# Reading a Nanobody Interface on RidA, One Mutation at a Time

The target is RidA, an enamine deaminase from Alphaproteobacteria, from a protein family that clears reactive enamine and imine intermediates. The binder is a nanobody, a single antibody domain that reaches its target mainly through three loops, CDR1 to CDR3. Residues in both chains are numbered sequentially, so these are not standard antibody numbers.

Target sequence: MAKITRTNPEGISKPFSNYSHVVTAEGAQKLVFCAGQVGADVDGKVLPPDDFDAQAKMVMANLTKALAAGGAKIADVTKITIYICNPHDVPKARGLLQTYFAGAAPASTLCILRGLANPNFLLEIEAIAAV

Starting nanobody: QVQLVESGGGLVQAGDSLRVSCAGSGFTSKFDSVGWFRQAPGKEREFVASIFEDGIINYADSVRGRFTISRDNAESMMYLQMNSLKPEDTAVYYCAAWDFSDVDDFGNLGGAYWGQGTQVTVSS

Structure prediction before any mutation:
Amino acid sequence: MAKITRTNPEGISKPFSNYSHVVTAEGAQKLVFCAGQVGADVDGKVLPPDDFDAQAKMVMANLTKALAAGGAKIADVTKITIYICNPHDVPKARGLLQTYFAGAAPASTLCILRGLANPNFLLEIEAIAAV
Amino acid sequence: QVQLVESGGGLVQAGDSLRVSCAGSGFTSKFDSVGWFRQAPGKEREFVASIFEDGIINYADSVRGRFTISRDNAESMMYLQMNSLKPEDTAVYYCAAWDFSDVDDFGNLGGAYWGQGTQVTVSS
């Protein structure tokens, strides 16, 4: 089982939300790389393009399943990248970090993009875990 | 309108176990997440554990492996089983319920419903 250390070094501004500047994993037996997860159900049906909350919940459910396929849990995530398309959704993206990753702040990148592979996707989340 | 009530706090010795409970009308199935926070004297309130409607569970690193969160939606109850208690676990434990979208711009659970807290004291 990996020893996870989360640090915010002196000389870098404090994180702007619930993330760590640096996450180290020592003695990991396995790295789990999750492809970006999107707001689509098991049949590939995209949730409504005006419902960020529904898509975000689906993304987190899909990410949890992807992690589990590699034998990892959300708490094992060392790095997360969150892609959104609308700057108005930044507070909700921070809400995902504050809630789903509460107690285990990963290293994080949040980017606002012009679009994702399907224009109806409102967000996409990829993750790296260490176990 | 949701009122959350904690119970089960008390004075215990290091190494003991204690279970705290949270009751509220329908709250365990009404929100994205329900969970526990704690506040030690002179410190800010900190996250302890949460359980989402879809079964996702989070723990703070300081309690992982020692504490177990669970819920009973039929009885609208949430529990925190605290094993191997340490003096550092001494705090007022708060039950909370929230949606991820109710977090304010600074990451605070401003829209959350909170209980009144229950004191847990762990003597050495």
């Amino acid at each position: 089982m990996a020893k996870i250390t989360r640090t915010n070094p002196e000389g870098i501004s404090k994180p702007f939300s619930n993330y760590s500047h640096v996450v180290t994993a020592e003695g990991a037996q396995k790295l789990v790389f999750c492809a970006g997860q999107v707001g689509a159900d098991v049949d590939g049906k995209v949730l409504p393009p005006d419902d960020f909350d529904a898509q975000a919940k689906m993304v987190m459910a899909n990410l949890t399943k992807a992690l589990a396929a590699g034998g990892a849990k959300i708490a094992d995530v060392t790095k997360i990248t969150i892609y959104i398309c609308n700057p108005h959704d930044v507070p909700k993206a921070r809400g995902l970090l504050q809630t789903y990753f509460a107690g285990a702040a990963p290293a994080s990148t949040l980017c606002i993009l012009r679009g994702l592979a399907n224009p109806n996707f409102l967000l996409e989340i990829e993750a790296i875990a260490a176990v | 309108q949701v009122q959350l009530v904690e119970s089960g706090g008390g004075l215990v010795q290091a190494g003991d176990s204690l279970r705290v409970s949270c009751a509220g009308s329908g709250f365990t199935s009404k929100f994205d997440s329900v969970g526990w926070f704690r506040q030690a004297p002179g410190k800010e309130r900190e996250f302890v554990a949460s359980i989402f409607e879809d079964g996702i569970i989070n723990y703070a690193d300081s309690v992982r492996g020692r504490f177990t969160i669970s819920r009973d939606n039929a009885e609208s109850m949430m529990y925190l089983q605290m094993n191997s208690l340490k003096p550092e676990d001494t705090a007022v434990y708060y039950c909370a319920a929230w949606d991820f979208s109710d977090v304010d711009d600074f990451g605070n659970l401003g829209g959350a419903y909170w209980g009144q807290g229950t004191q847990v004291t762990v003597s050495s």

Every structure here, and every statement about binding, is a computer's prediction and not a laboratory result.

The starting design sits on a surface built largely from target helices. At its center, F100 in CDR3 lies among target residues D53, A56, K57, K92, G95, L96 and T99. Beside it, S101 hydrogen-bonds to target D53. In CDR1, D32 forms a salt bridge with target K57, while F52 and I56 in CDR2 rest against target Y100. The site therefore mixes greasy patches with charged residues of both signs.

Each step below mutates the parent sequence, meaning the best design so far. A mutation that ranks higher joins the parent; otherwise the parent stays as it is.

## L109W

L109 sits late in CDR3 and only grazes target T99. What happens if this modest hydrophobic side chain becomes a large aromatic one?

The variant ranks far lower, and the parent sequence is kept. The model finds no settled placement for W109 on the target, so there are no new contacts to read. The added bulk may disturb the loop in this parent, but the contacts cannot confirm it.

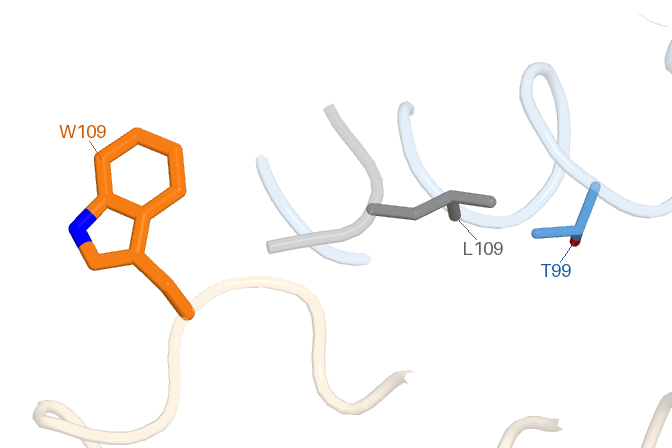
L109W beside target T99, laid onto the earlier design's pose, with the old side chain in gray, the new one in orange and the target in blue. Each close-up shows one of several predicted models, with close polar atoms joined by dashes; the discussion ignores those that don't recur across predictions.

## F100W

F100 is the central CDR3 residue, touching target D53, A56, K57, K92, G95, L96 and T99. Can a larger aromatic ring take its place?

Predicted binding is greatly reduced, so F100 remains. Again the model offers no dependable pose. Tryptophan is still aromatic, so size is the likelier problem: a pocket filled by phenylalanine may have no room for more.

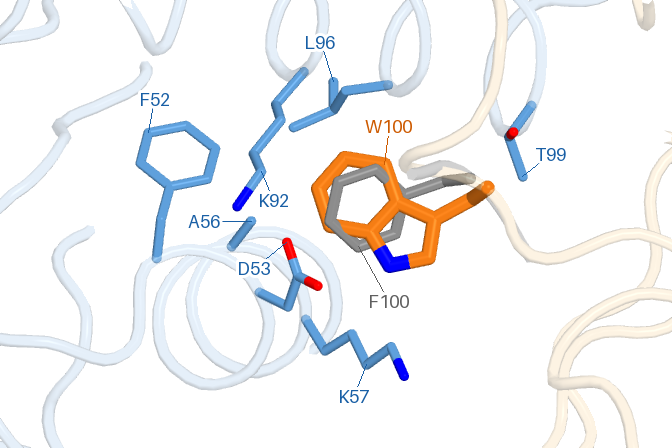
F100W with target residues F52, D53, A56, K57, K92, L96 and T99.

## E53D

E53, in CDR2, makes no lasting contact with the target. Does it matter if the acid is kept but its side chain is shortened?

Predicted binding is essentially unchanged, and the parent sequence carries on with E53. D53 does gain a salt bridge with target K57, yet this brings no visible benefit. One possible reason is that K57 already has an acidic partner in the binder's D32.

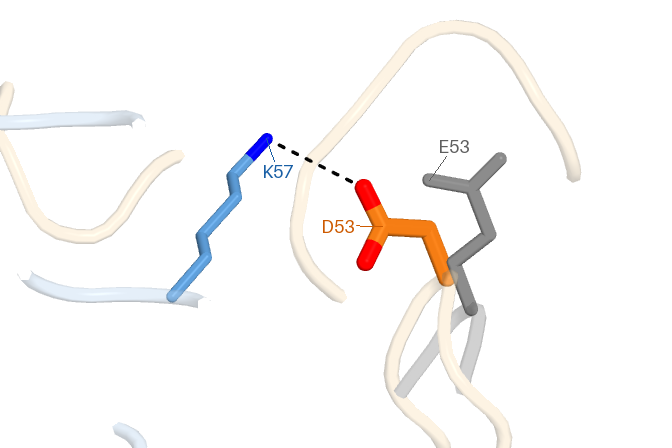
E53D with target K57.

## D54I

The neighboring CDR2 residue, D54, lightly brushes target A61. How does a greasy side chain compare with a charged one here?

The isoleucine variant ranks higher and becomes the new parent sequence. I54 now rests firmly against A61, and elsewhere W98 gains a hydrogen bond to target T99. The binder's D61 loses its salt bridge with target R6, apparently an affordable loss. A nonpolar side chain probably suits alanine better than a charge does.

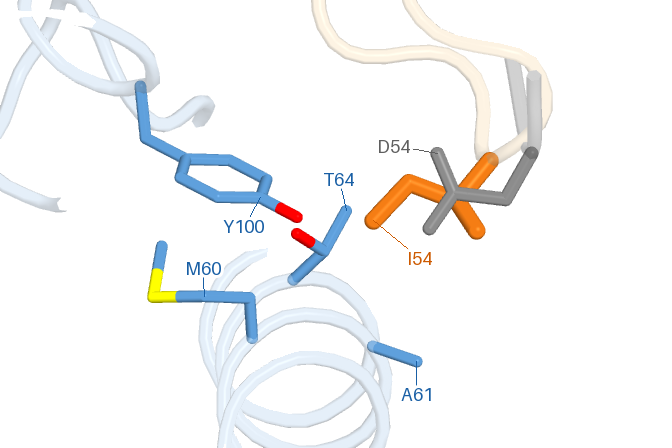
D54I with target residues M60, A61, T64 and Y100.

## D99K

D99, in CDR3, comes lightly up to target K57. What if its negative charge is swapped for a positive one?

This variant is expected to be a weaker binder, so D99 stays. K99 makes only slight contact with target D53, while F100 loses its packing against target K92. F106 picks up contacts with target Q98 and A102, but they do not rescue the ranking. A likely factor is charge: a lysine replaces an acid close to the target's own lysine.

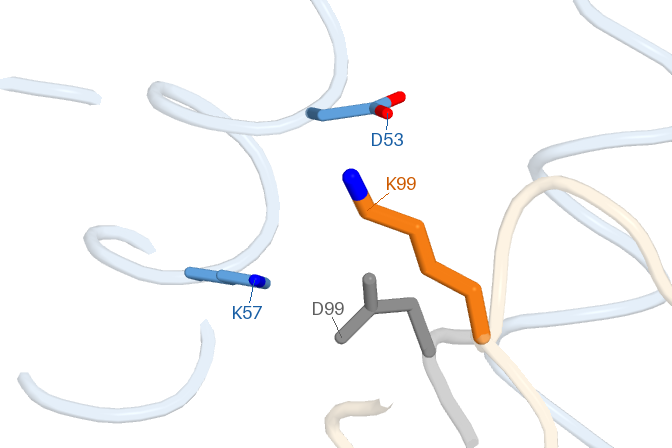
D99K with target residues D53 and K57.

## D105Q

D105, further along CDR3, lightly touches target F16, P91 and R94. Is its charge needed, or will a neutral polar side chain do?

The ranking hardly moves, and the parent sequence keeps D105. Q105 retains only a faint contact with R94. Around it, D99 takes over the salt bridge with target K57 from D32, which hydrogen-bonds to target Y100 instead. Because the original contacts are so light, losing the charge may simply cost little.

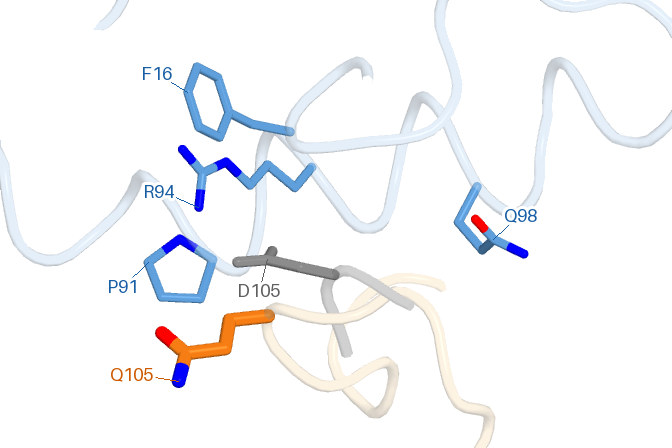
D105Q with target residues F16, P91, R94 and Q98.

## D104V

One position earlier, D104 has no steady partner on the target. Would a small hydrophobic side chain serve better?

Predicted binding is improved, and V104 enters the parent sequence. The valine packs against target P91 and R94. Nearby, F106 gains contacts with target Q98 and A102, including a hydrogen bond from its backbone to Q98, while V103 gives up its packing on Q98. The nonpolar valine plausibly matches the proline better than an aspartate can.

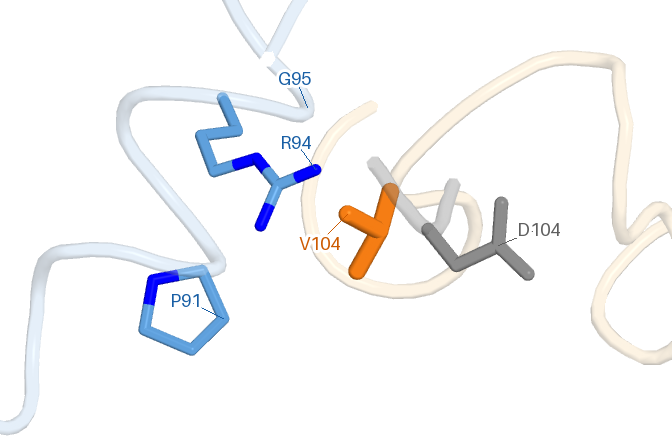
D104V with target residues P91, R94 and G95.

## S33D

S33 lies in CDR1 and barely reaches target T99. Can an acidic side chain make more of this spot?

It ranks lower, and S33 is retained. D33 merely grazes target Y100, and W98 loses its hydrogen bond to T99. The binder's D99 also ends up near target D53, two like charges close together. The new charge seems to find no partner to repay its cost.

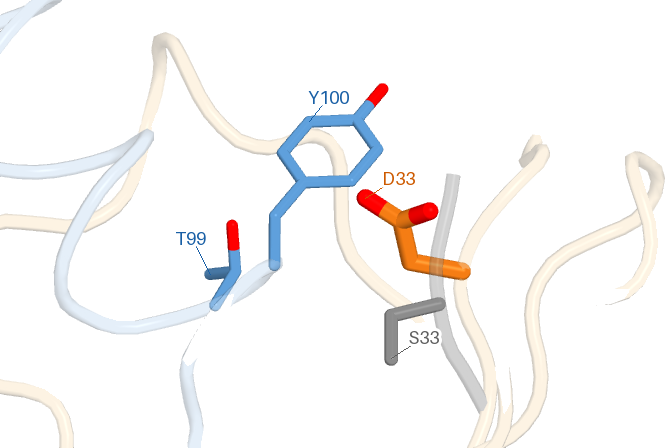
S33D with target residues T99 and Y100.

## F52T

F52, in the binder's CDR2, packs on target T99 and Y100. What follows if this large ring is cut down to a small polar side chain?

The smaller residue ranks higher, so T52 joins the parent sequence. T52 still packs on Y100, and I54 extends its reach to target M60 and Y100. Several contacts disappear, though, including those of N58 and W98 with T99, so the contact picture explains the gain only in part. Perhaps the smaller side chain gives I54 room to settle.

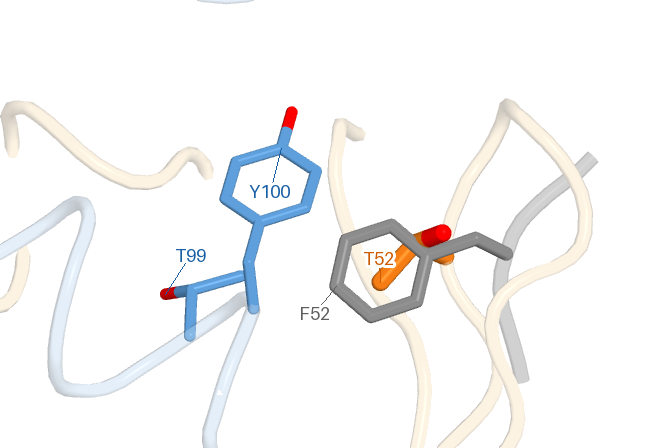
F52T with target residues T99 and Y100.

## S101F

S101, in CDR3, hydrogen-bonds to target D53 and packs on target K92. Is a large aromatic ring a fair exchange for this small polar residue?

The phenylalanine variant is expected to be a weaker binder, and the parent sequence is unchanged. F101 packs on both D53 and K92, and F100 regains contact with target K57. The hydrogen bond to D53 is gone, however. Phenylalanine cannot offer one, which probably matters beside a charged aspartate.

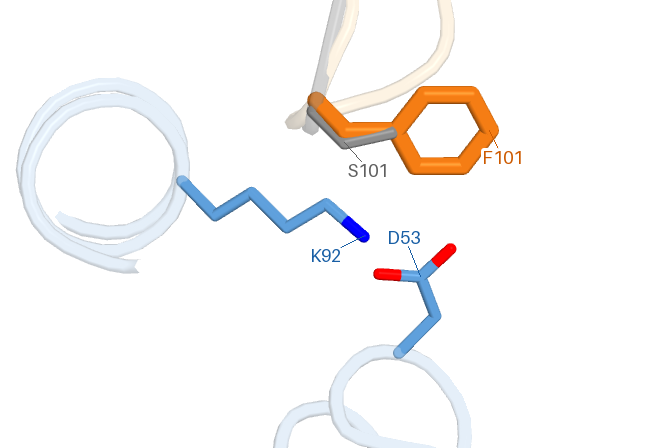
S101F with target residues D53 and K92.

## S33E and S101L

Two serines change together: S33, which lightly touches target T99, and S101, which hydrogen-bonds to target D53 and packs on K92. Do a longer acid and an aliphatic side chain fare any differently at these positions?

The pair ranks far lower, leaving both serines in the parent. E33 packs on T99, and L101 on D53 and K92, but the hydrogen bond to D53 is lost. I56 also lets go of target I74, and F100 of target F52 and K92. The blame cannot be divided between the two mutations, though leucine, like phenylalanine, cannot replace serine's hydrogen bond.

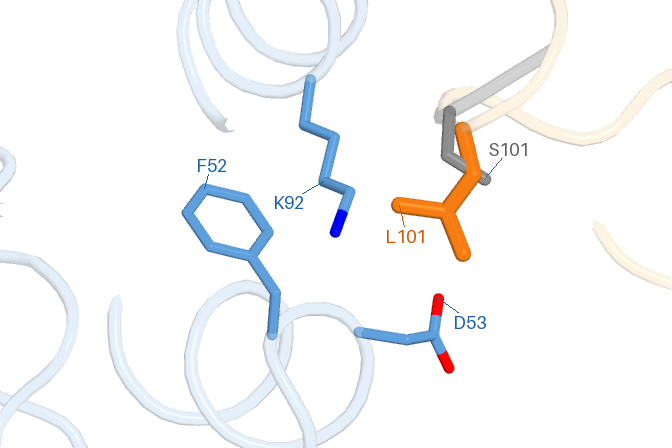
S101L, from the paired step, with target residues F52, D53 and K92.

## N58G and L109W

This step combines two mutations. N58, in CDR2, hydrogen-bonds to the backbone of target Y100 and packs on target A102; L109, in CDR3, has no steady contact. What happens when the first loses its side chain and the second becomes tryptophan?

Together they rank higher, and both enter the parent sequence. G58 only skims A102, while W109 packs on target Q98. The backbones of V103 and D105 now hydrogen-bond to Q98 as well, although F106 gives up its own bond there. Tryptophan's broad surface may help cover Q98. L109W alone ranked far lower in the starting design, so its effect depends on context, but nothing here shows whether G58 or an earlier mutation makes the difference.

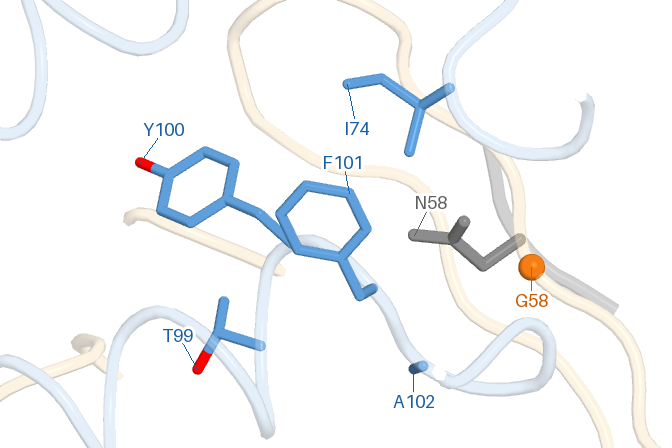
N58G, from the paired step, with target residues I74, T99, Y100, F101 and A102.

## E53D, revisited

In the current parent, E53 hydrogen-bonds to target Y100 and packs against it. Does shortening the acid matter now that it has a partner?

Once more, the ranking stays about level, and E53 is kept. D53 preserves the hydrogen bond but not the packing. Both side chains are acidic, and that shared chemistry may be enough at this position.

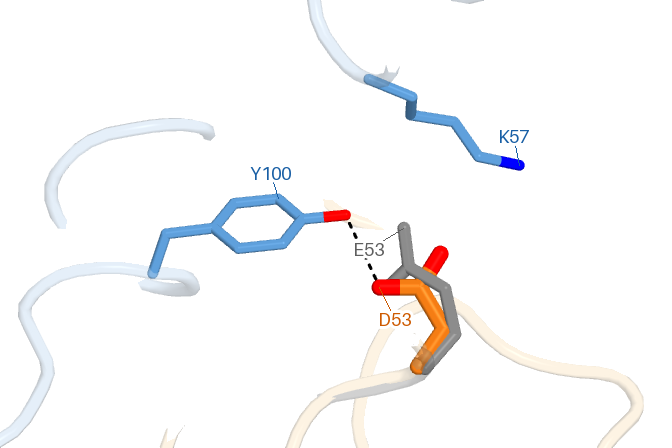
E53D in the newer parent, with target residues K57 and Y100.

## G107L

G107, in CDR3, uses its backbone to hydrogen-bond to target Q98. Can this position carry a sizeable side chain?

Predicted binding drops sharply, so the glycine stays. L107 has no steady contact, and the backbone hydrogen bonds from V103 and D105 to Q98 vanish along with its own. F106 also leaves target F16. The likeliest reading is that the added bulk upsets how this stretch of loop lies against the target.

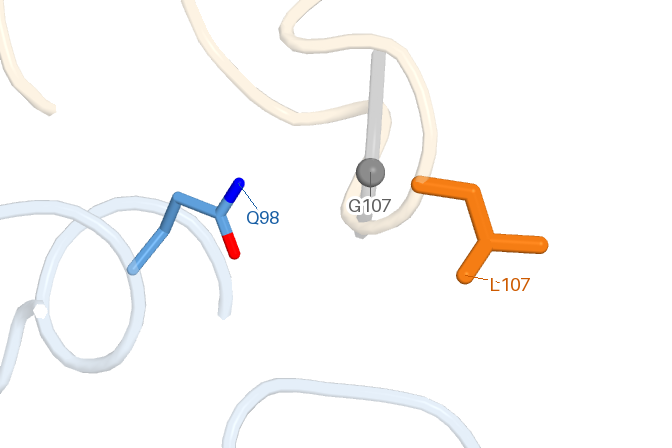
G107L with target Q98.

## F100I and V104F

Here the central F100, with its wide ring of target contacts, becomes isoleucine, while V104, which packs on target P91, becomes phenylalanine. Can the two positions trade aromatic for aliphatic?

The double mutant ranks lower, and neither change is carried forward. I100 loses target D53, A56, K57 and K92, while F104 still packs on P91. S101 also drops its hydrogen bond to D53. The smaller, non-aromatic side chain at 100 may fill the site less well, but the two effects cannot be separated.

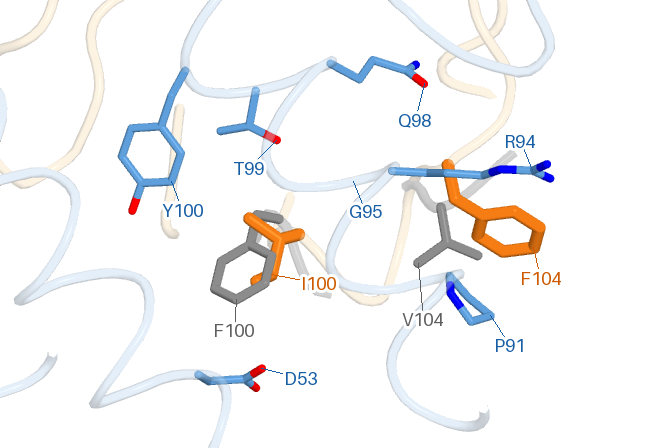
F100I and V104F with target residues D53, P91, R94, G95, Q98, T99 and Y100.

## S50Y

S50, in CDR2, lies lightly against target T99 and A102. Would a large aromatic side chain with a hydroxyl group make better use of the space?

The tyrosine variant is expected to be a weaker binder, and S50 remains. Y50 does pack on T99 and Y100 and hydrogen-bonds to the Y100 backbone. Meanwhile I54 loses target M60 and Y100, and R64 loses its hydrogen bond to the backbone of target G103. The bulky newcomer probably crowds out contacts that were already working.

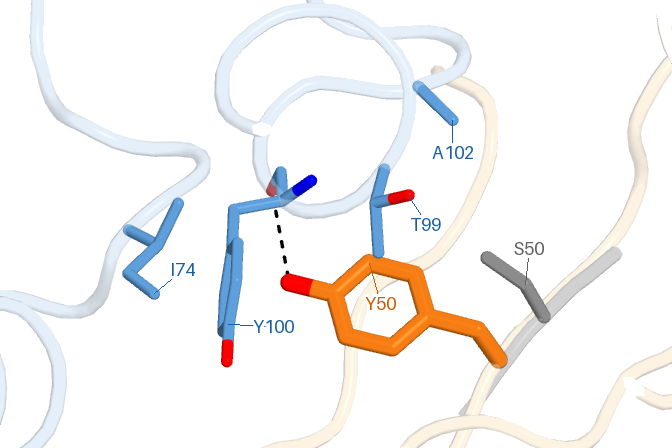
S50Y with target residues I74, T99, Y100 and A102.

## The final design

The last parent sequence is the best overall. It carries F52T, D54I, N58G, D104V and L109W, and is predicted to be a far stronger binder than the starting design.

Final nanobody: QVQLVESGGGLVQAGDSLRVSCAGSGFTSKFDSVGWFRQAPGKEREFVASITEIGIIGYADSVRGRFTISRDNAESMMYLQMNSLKPEDTAVYYCAAWDFSDVVDFGNWGGAYWGQGTQVTVSS

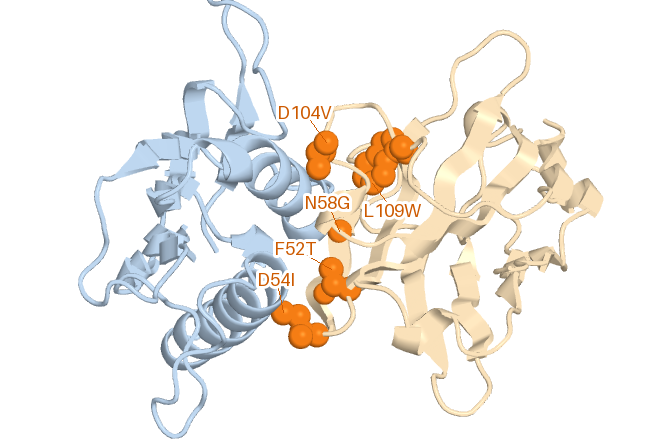
The whole final complex, with the target in pale blue, the binder in pale orange and the side chains that differ from the start as orange spheres.

## What this target wants from a binder

The predictions favor phenylalanine at 100, in the middle of the interface. Tryptophan there ranks far lower, and isoleucine ranks lower too, though only in company with V104F. Next to it, serine at 101 is worth keeping for its hydrogen bond to target D53; both larger, nonpolar replacements coincide with lower rankings, one of them in a pair.

Around this center, modest hydrophobic side chains do well: isoleucine at 54 against M60, A61 and Y100, and valine at 104 against P91. Small residues are favored at 50 and 52, and glycine at 107, where the loop backbone meets Q98.

Charge needs a partner. An acid at 99 suits the neighborhood of target K57, and D32 pairs with that same lysine, although 32 itself is never varied. At 53, glutamate and aspartate are interchangeable, and 105 tolerates losing its charge. Added acids at 33 are best avoided, with the clearer evidence coming from S33D, tested alone.

Tryptophan at 109 is favored only alongside glycine at 58 in the later parent, so that pair is best treated as a unit. The broader lesson is that a new contact counts for little if it costs the neighbors theirs.